The target is protein ApaG from Methylorubrum extorquens.

Target sequence: MYKAETRGIMVTVEPRFVEEESSPGESRYFFAYTVEIVNNGSEQVQLRSRHWRIIDGRGACQEVRGAGVVGKQPVLEPGESFSYTSGCPLTTPDGLMAGSYTMSTIGGESFEAEIPAFSLDSPHLRRVVH

Starting minibinder sequence: DEEEKKVDEAVERFLRNEDEVKKLYKELKKLNFKDFQKKIEEYVGVDADKFFAELYKYVANIKNASKKAFLLRFALFFPH

All structures and binding changes described here are computational predictions, not experimental observations.

## Design 1: position 31

The first entry, p.Leu31Tyr, is predicted to bind about as well as the starting binder, which remains the reference, the best design so far. The binder's loop residue Leu31 only grazes the target's Pro89. Tyrosine also reaches the target's Arg28 and Thr91, but just as lightly, so its larger ring seems to add little useful contact.

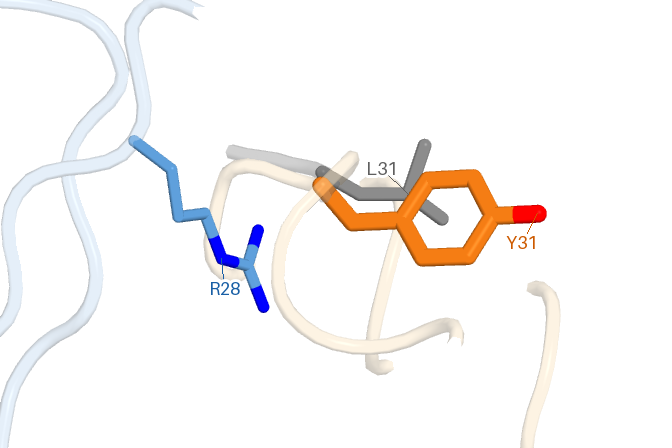
Close-up of p.Leu31Tyr near the target's Arg28, with the old side chain gray, the new one orange and target residues blue. Each close-up shows one of several predicted models, with close polar atoms joined by dashes; the description keeps to bonds found in a majority of the models.

## Design 2: positions 53 and 79

In predicted binding, the variant carrying p.Ala53Gly and p.Pro79Asp is severely impaired, and both swaps are dropped. The model cannot place it confidently on the target. In the reference, the binder's Pro79 rests against the target's Ile54, Val64 and Cys88, and its backbone hydrogen-bonds to Arg50. Ala53 merely brushes the target's Gly71. A charged aspartate plausibly suits Pro79's nonpolar surroundings poorly, but glycine could also loosen helix 4, so neither swap can be blamed alone.

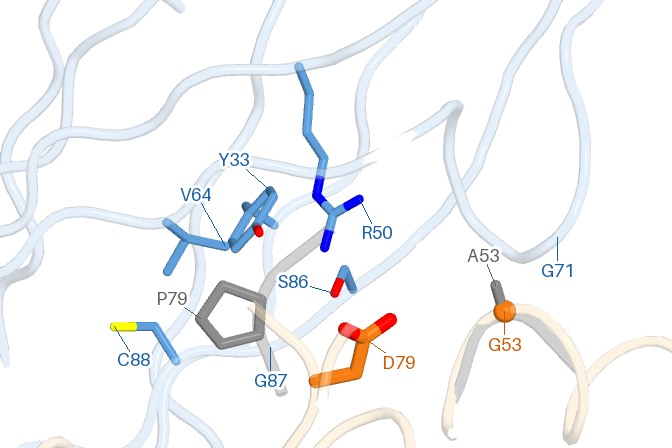
The swaps p.Pro79Asp and p.Ala53Gly, laid onto the earlier pose near target residues including Arg50, Val64, Gly71 and Cys88.

## Design 3: positions 29 and 76

For p.Lys29Arg with p.Leu76Met, the computed call is better, making this the new reference. In helix 2, Arg29 loses lysine's backbone hydrogen bond to the target's Arg28 but stays against that like-charged residue and gains a salt bridge to the target's Glu21. In helix 5, Met76 keeps leucine's contact with the target's Ser86 and its backbone pairing with Gly87, while adding packing against Phe30 and Gly87. Either the charge pair or the flexible methionine could account for the gain.

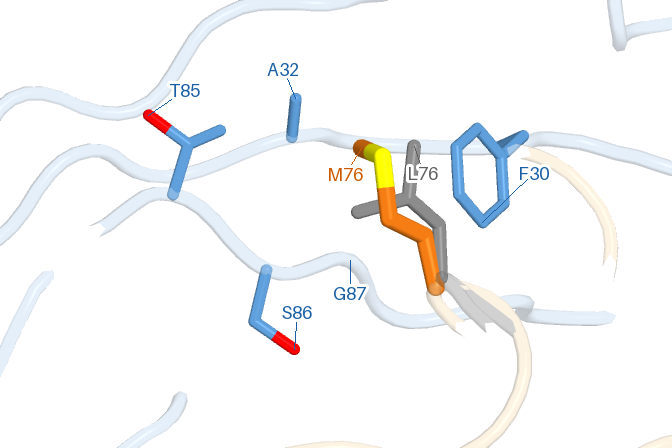
Close-up of p.Leu76Met with the target's Phe30, Ala32, Thr85, Ser86 and Gly87.

## Design 4: positions 30 and 56

Together, p.Lys30Gln and p.Tyr56Ile are predicted to destabilize the complex, and neither is kept. The binder's Lys30 lies along the target's Arg28, which the shorter glutamine hardly reaches. Ile56, in helix 4, still meets the target's Val70, as tyrosine does. Elsewhere, the binder's Met76 trades the target's Phe30 for Val70, and its His80 trades packing against Arg50 for Ser86. The cost cannot be assigned to one swap.

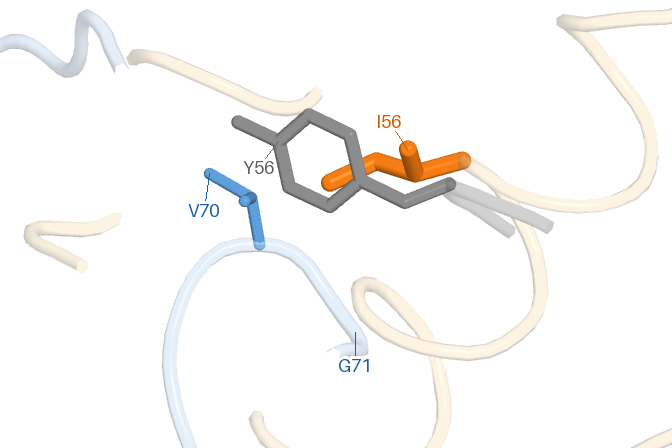
Close-up of p.Tyr56Ile with the target's Val70 and Gly71.

## Design 5: position 29

Consider p.Arg29Met. Relative to the reference, predicted affinity is lowered, so arginine stays. Methionine keeps contact with the target's Arg28 and makes a backbone hydrogen bond to it, but cannot form the salt bridge to Glu21. The binder's neighboring Lys30 also loses its packing against Arg28. Removing a like-charge pairing apparently does not repay these losses.

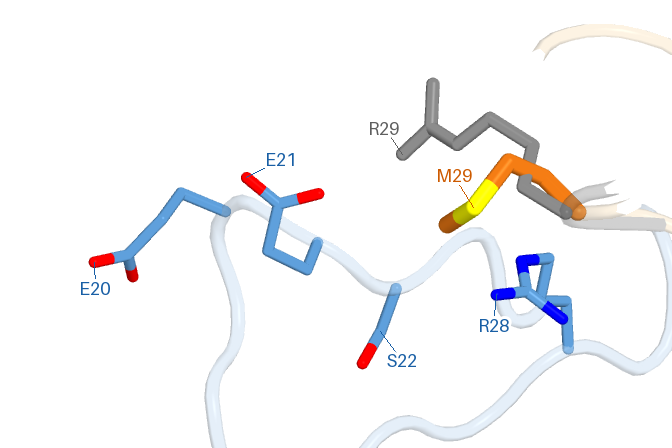
Close-up of p.Arg29Met with the target's Glu20, Glu21, Ser22 and Arg28.

## Design 6: position 30

The entry p.Lys30Ile is a predicted regression from the reference and is set aside. Isoleucine touches the target's Glu26 in place of Arg28, while the binder's Pro79 gains contact with the target's Cys88. As with glutamine, the packing against Arg28 fades, suggesting that lysine's long, flexible chain is useful here despite the like charges.

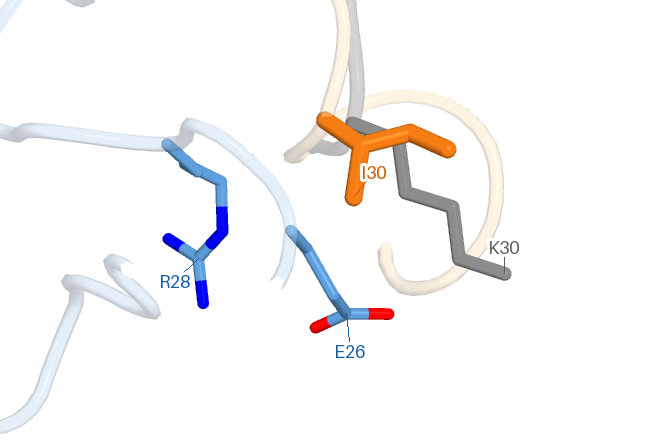
Close-up of p.Lys30Ile with the target's Glu26 and Arg28.

## Design 7: position 56

Binding-wise, the p.Tyr56Asn variant is predicted to be impaired, and the reference stands. Both side chains touch the target's Val70, so the contacts alone do not explain the loss. A small amide may cover this nonpolar side chain less well than a ring does.

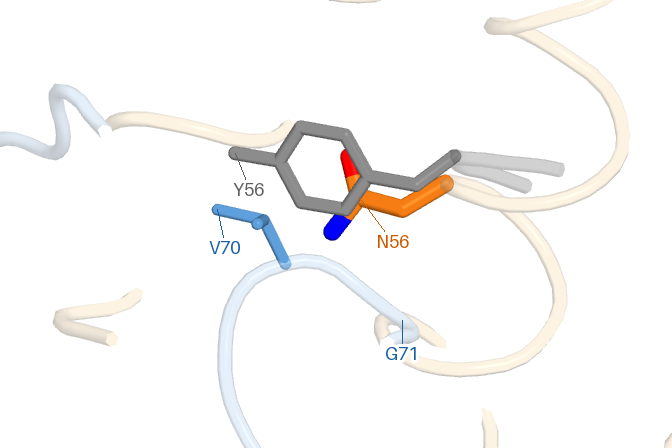
Close-up of p.Tyr56Asn with the target's Val70 and Gly71.

## Design 8: position 33

For p.Phe33Leu, the predicted call is better, and the swap joins the reference. The binder's Phe33, in helix 3, contacts the target's Ile54, Gln62, Val64 and Pro89, of which leucine retains only Gln62 and Pro89. The binder's Lys34 loses packing against Gln62, while its Pro79 gains the target's Cys88. A smaller hydrophobic side chain may let the neighboring residues settle better, though the same Cys88 contact does not rescue design 6.

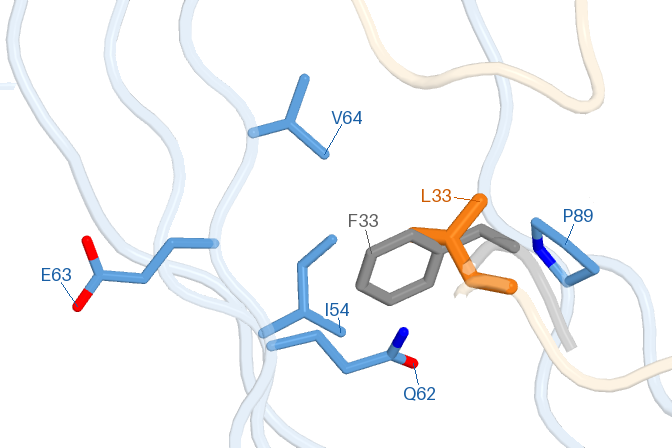
Close-up of p.Phe33Leu with the target's Ile54, Gln62, Glu63, Val64 and Pro89.

## Design 9: position 57

The modelled outcome of p.Lys57Glu is an essentially unchanged complex, and lysine is retained. The binder's Lys57, in helix 4, leans on the target's Gly71, which glutamate only skims. Neither forms a salt bridge to the target, which may be why reversing the charge matters so little.

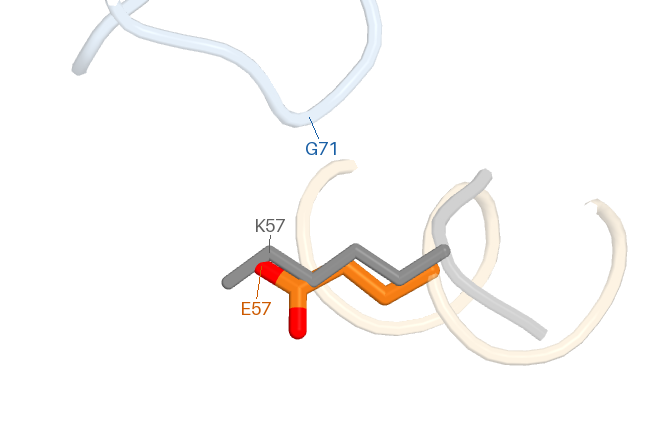
Close-up of p.Lys57Glu with the target's Gly71.

## Design 10: position 56

Consider p.Tyr56His. Predicted affinity is raised, and this design becomes the reference. Histidine keeps the contact with the target's Val70, while the binder's Met76 loses its contact with the target's Phe30. No new interaction accounts for the gain. One possibility is that a compact, flat ring fits beside Val70 more comfortably than tyrosine while covering it better than asparagine.

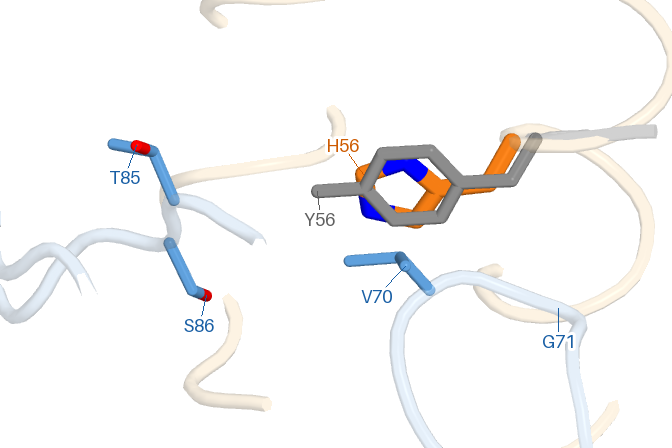
Close-up of p.Tyr56His with the target's Val70, Gly71, Thr85 and Ser86.

## Design 11: position 78

The entry p.Phe78Leu is a large predicted regression and is discarded. In the reference, Phe78 sits in the binder's C-terminal loop against the target's Val64. With leucine, no reliable binding arrangement emerges. The aromatic ring may both cover Val64 and brace the adjacent binder residues Pro79 and His80, so a substitution that helps at position 33 does not transfer here.

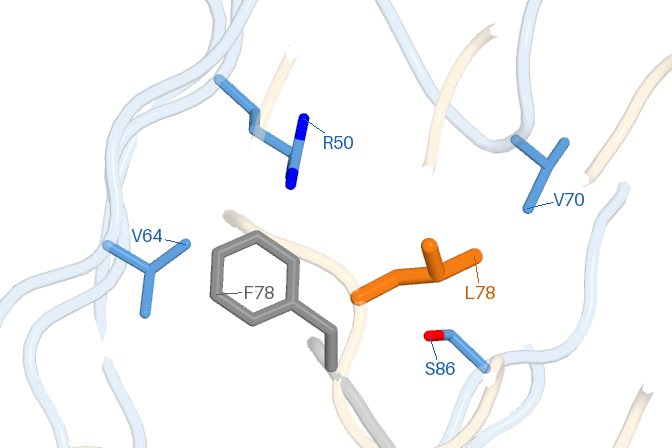
The swap p.Phe78Leu, laid onto the earlier pose with the target's Arg50, Val64, Val70 and Ser86.

## Design 12: positions 56 and 73

With p.His56Arg and p.Arg73Gln, predicted binding is greatly impaired, and the reference is kept. The variant's position on the target is uncertain. The binder's Arg73, in helix 5, lies against the target's Glu21 and forms a salt bridge that neutral glutamine cannot reproduce. Arg56 also replaces the ring beside the target's Val70 with a long, charged chain. Either change could be responsible.

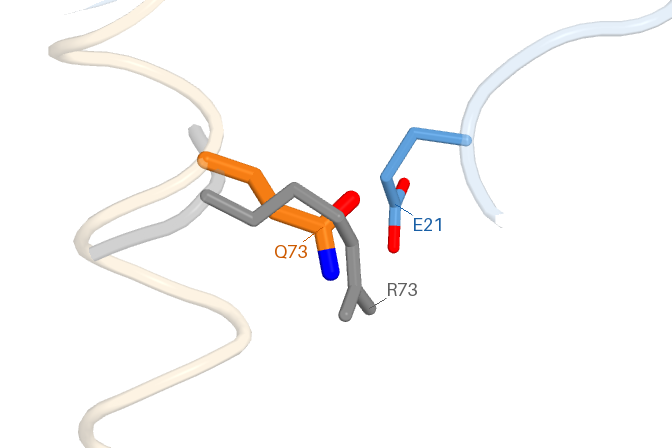
The swap p.Arg73Gln, laid onto the earlier pose with the target's Glu21.

## Design 13: positions 29 and 73

For p.Arg29Ser with p.Arg73Ser, the computed call is much worse, and both arginines stay. Again the model finds no dependable placement. In the current reference, the binder's Arg29 rests against the target's Arg28 without its earlier salt bridge, while Arg73 pairs with the target's Glu21. Serine has neither the reach nor the charge for these roles. Both designs that replace Arg73 fare very poorly, which hints at its importance, but neither tests it alone.

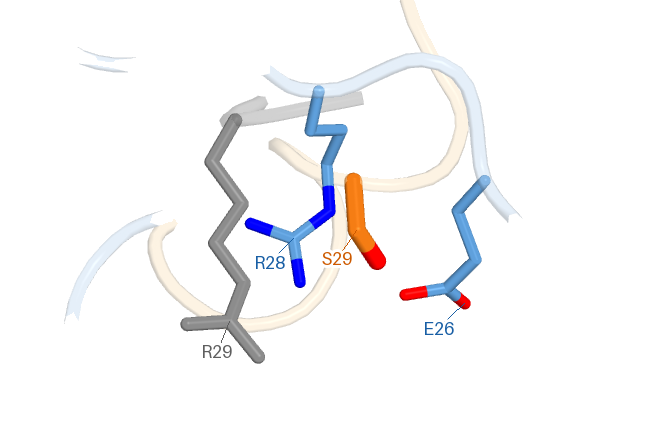
The swap p.Arg29Ser, laid onto the earlier pose with the target's Glu26 and Arg28.

## Design 14: position 31

The swap p.Leu31Val is predicted to destabilize the complex and is not carried forward. Leucine and valine both make only glancing contact with the target's Thr91, leaving the result unexplained by contacts. Since tyrosine is tolerated here, the shorter, β-branched valine may be less suited to the binder's own loop.

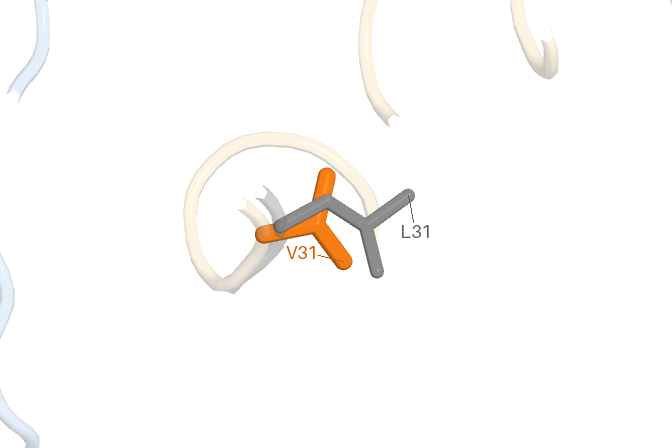
Close-up of p.Leu31Val, with no target residue near enough to be drawn.

## Design 15: position 77

Consider p.Phe77Arg. Affinity is predicted to rise, giving a new reference. The binder's Phe77, in helix 5, touches the target's Phe30 and Pro89, while arginine keeps only Phe30. Arginine can lie against an aromatic ring while leaving its charge accessible to water, which may suit this site, but the contacts do not establish the cause.

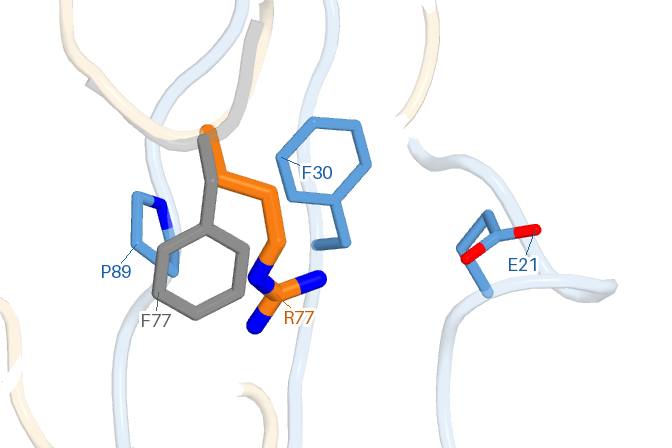
Close-up of p.Phe77Arg with the target's Glu21, Phe30 and Pro89.

## Design 16: position 56

The entry p.His56Gln is a predicted regression, so histidine stays. Glutamine still touches the target's Val70, as every confidently placed variant here does. Its result, like asparagine's, suggests that a polar amide is a poor substitute for a ring.

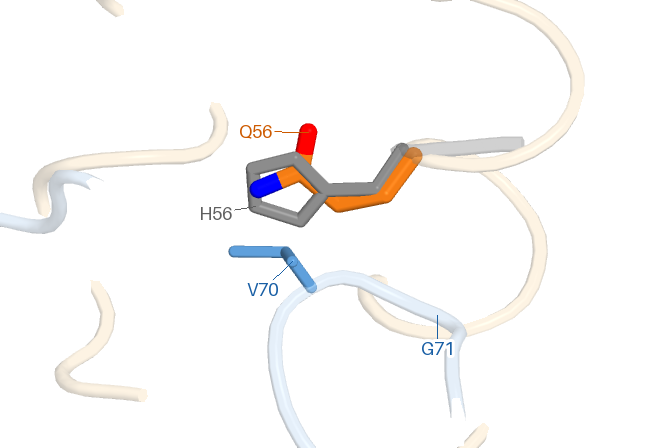
Close-up of p.His56Gln with the target's Val70 and Gly71.

## What the predictions favor

The best overall is design 15, carrying p.Lys29Arg, p.Phe33Leu, p.Tyr56His, p.Leu76Met and p.Phe77Arg. It is predicted to bind far better than the start, with a confidently modelled interface.

Final sequence: DEEEKKVDEAVERFLRNEDEVKKLYKELRKLNLKDFQKKIEEYVGVDADKFFAELHKYVANIKNASKKAFLLRFAMRFPH

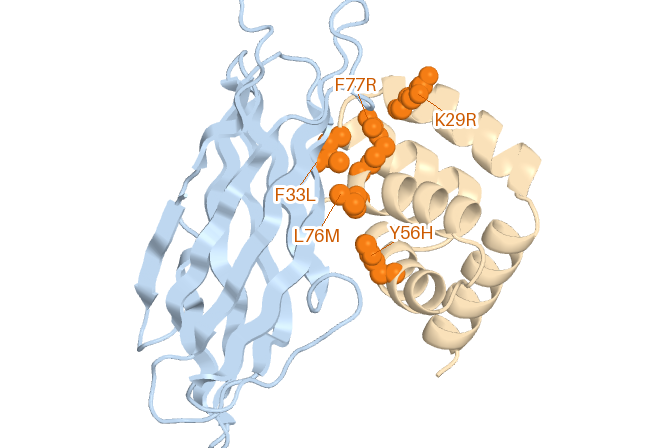
The final complex, with the target pale blue, the binder pale orange and side chains that differ from the start as orange spheres.

The predictions favor preserving the binder's C-terminal stretch against the target's strands. Met76 pairs its backbone with the target's Gly87, Arg77 meets Phe30, Phe78 covers Val64, and Pro79 nestles against Ile54, Val64 and Cys88. The binder's His80 hydrogen-bonds to the target's Tyr33, Trp52, Tyr84, Ser86 and Val70, and its Asp49 forms a salt bridge with Arg50, though neither binder residue is varied.

Around the target's Glu21 and Arg28, the model prefers long, basic side chains at binder positions 29, 30 and 73, with the binder's untested Tyr25 also hydrogen-bonding to Glu21. It favors leucine over phenylalanine at position 33 and a compact histidine ring at 56, while position 57 tolerates either charge.

The single swaps to avoid are leucine at 78, methionine at 29, isoleucine at 30, valine at 31 and amides at 56. Replacing Pro79 or Arg73 also looks risky, although that evidence comes only from paired swaps.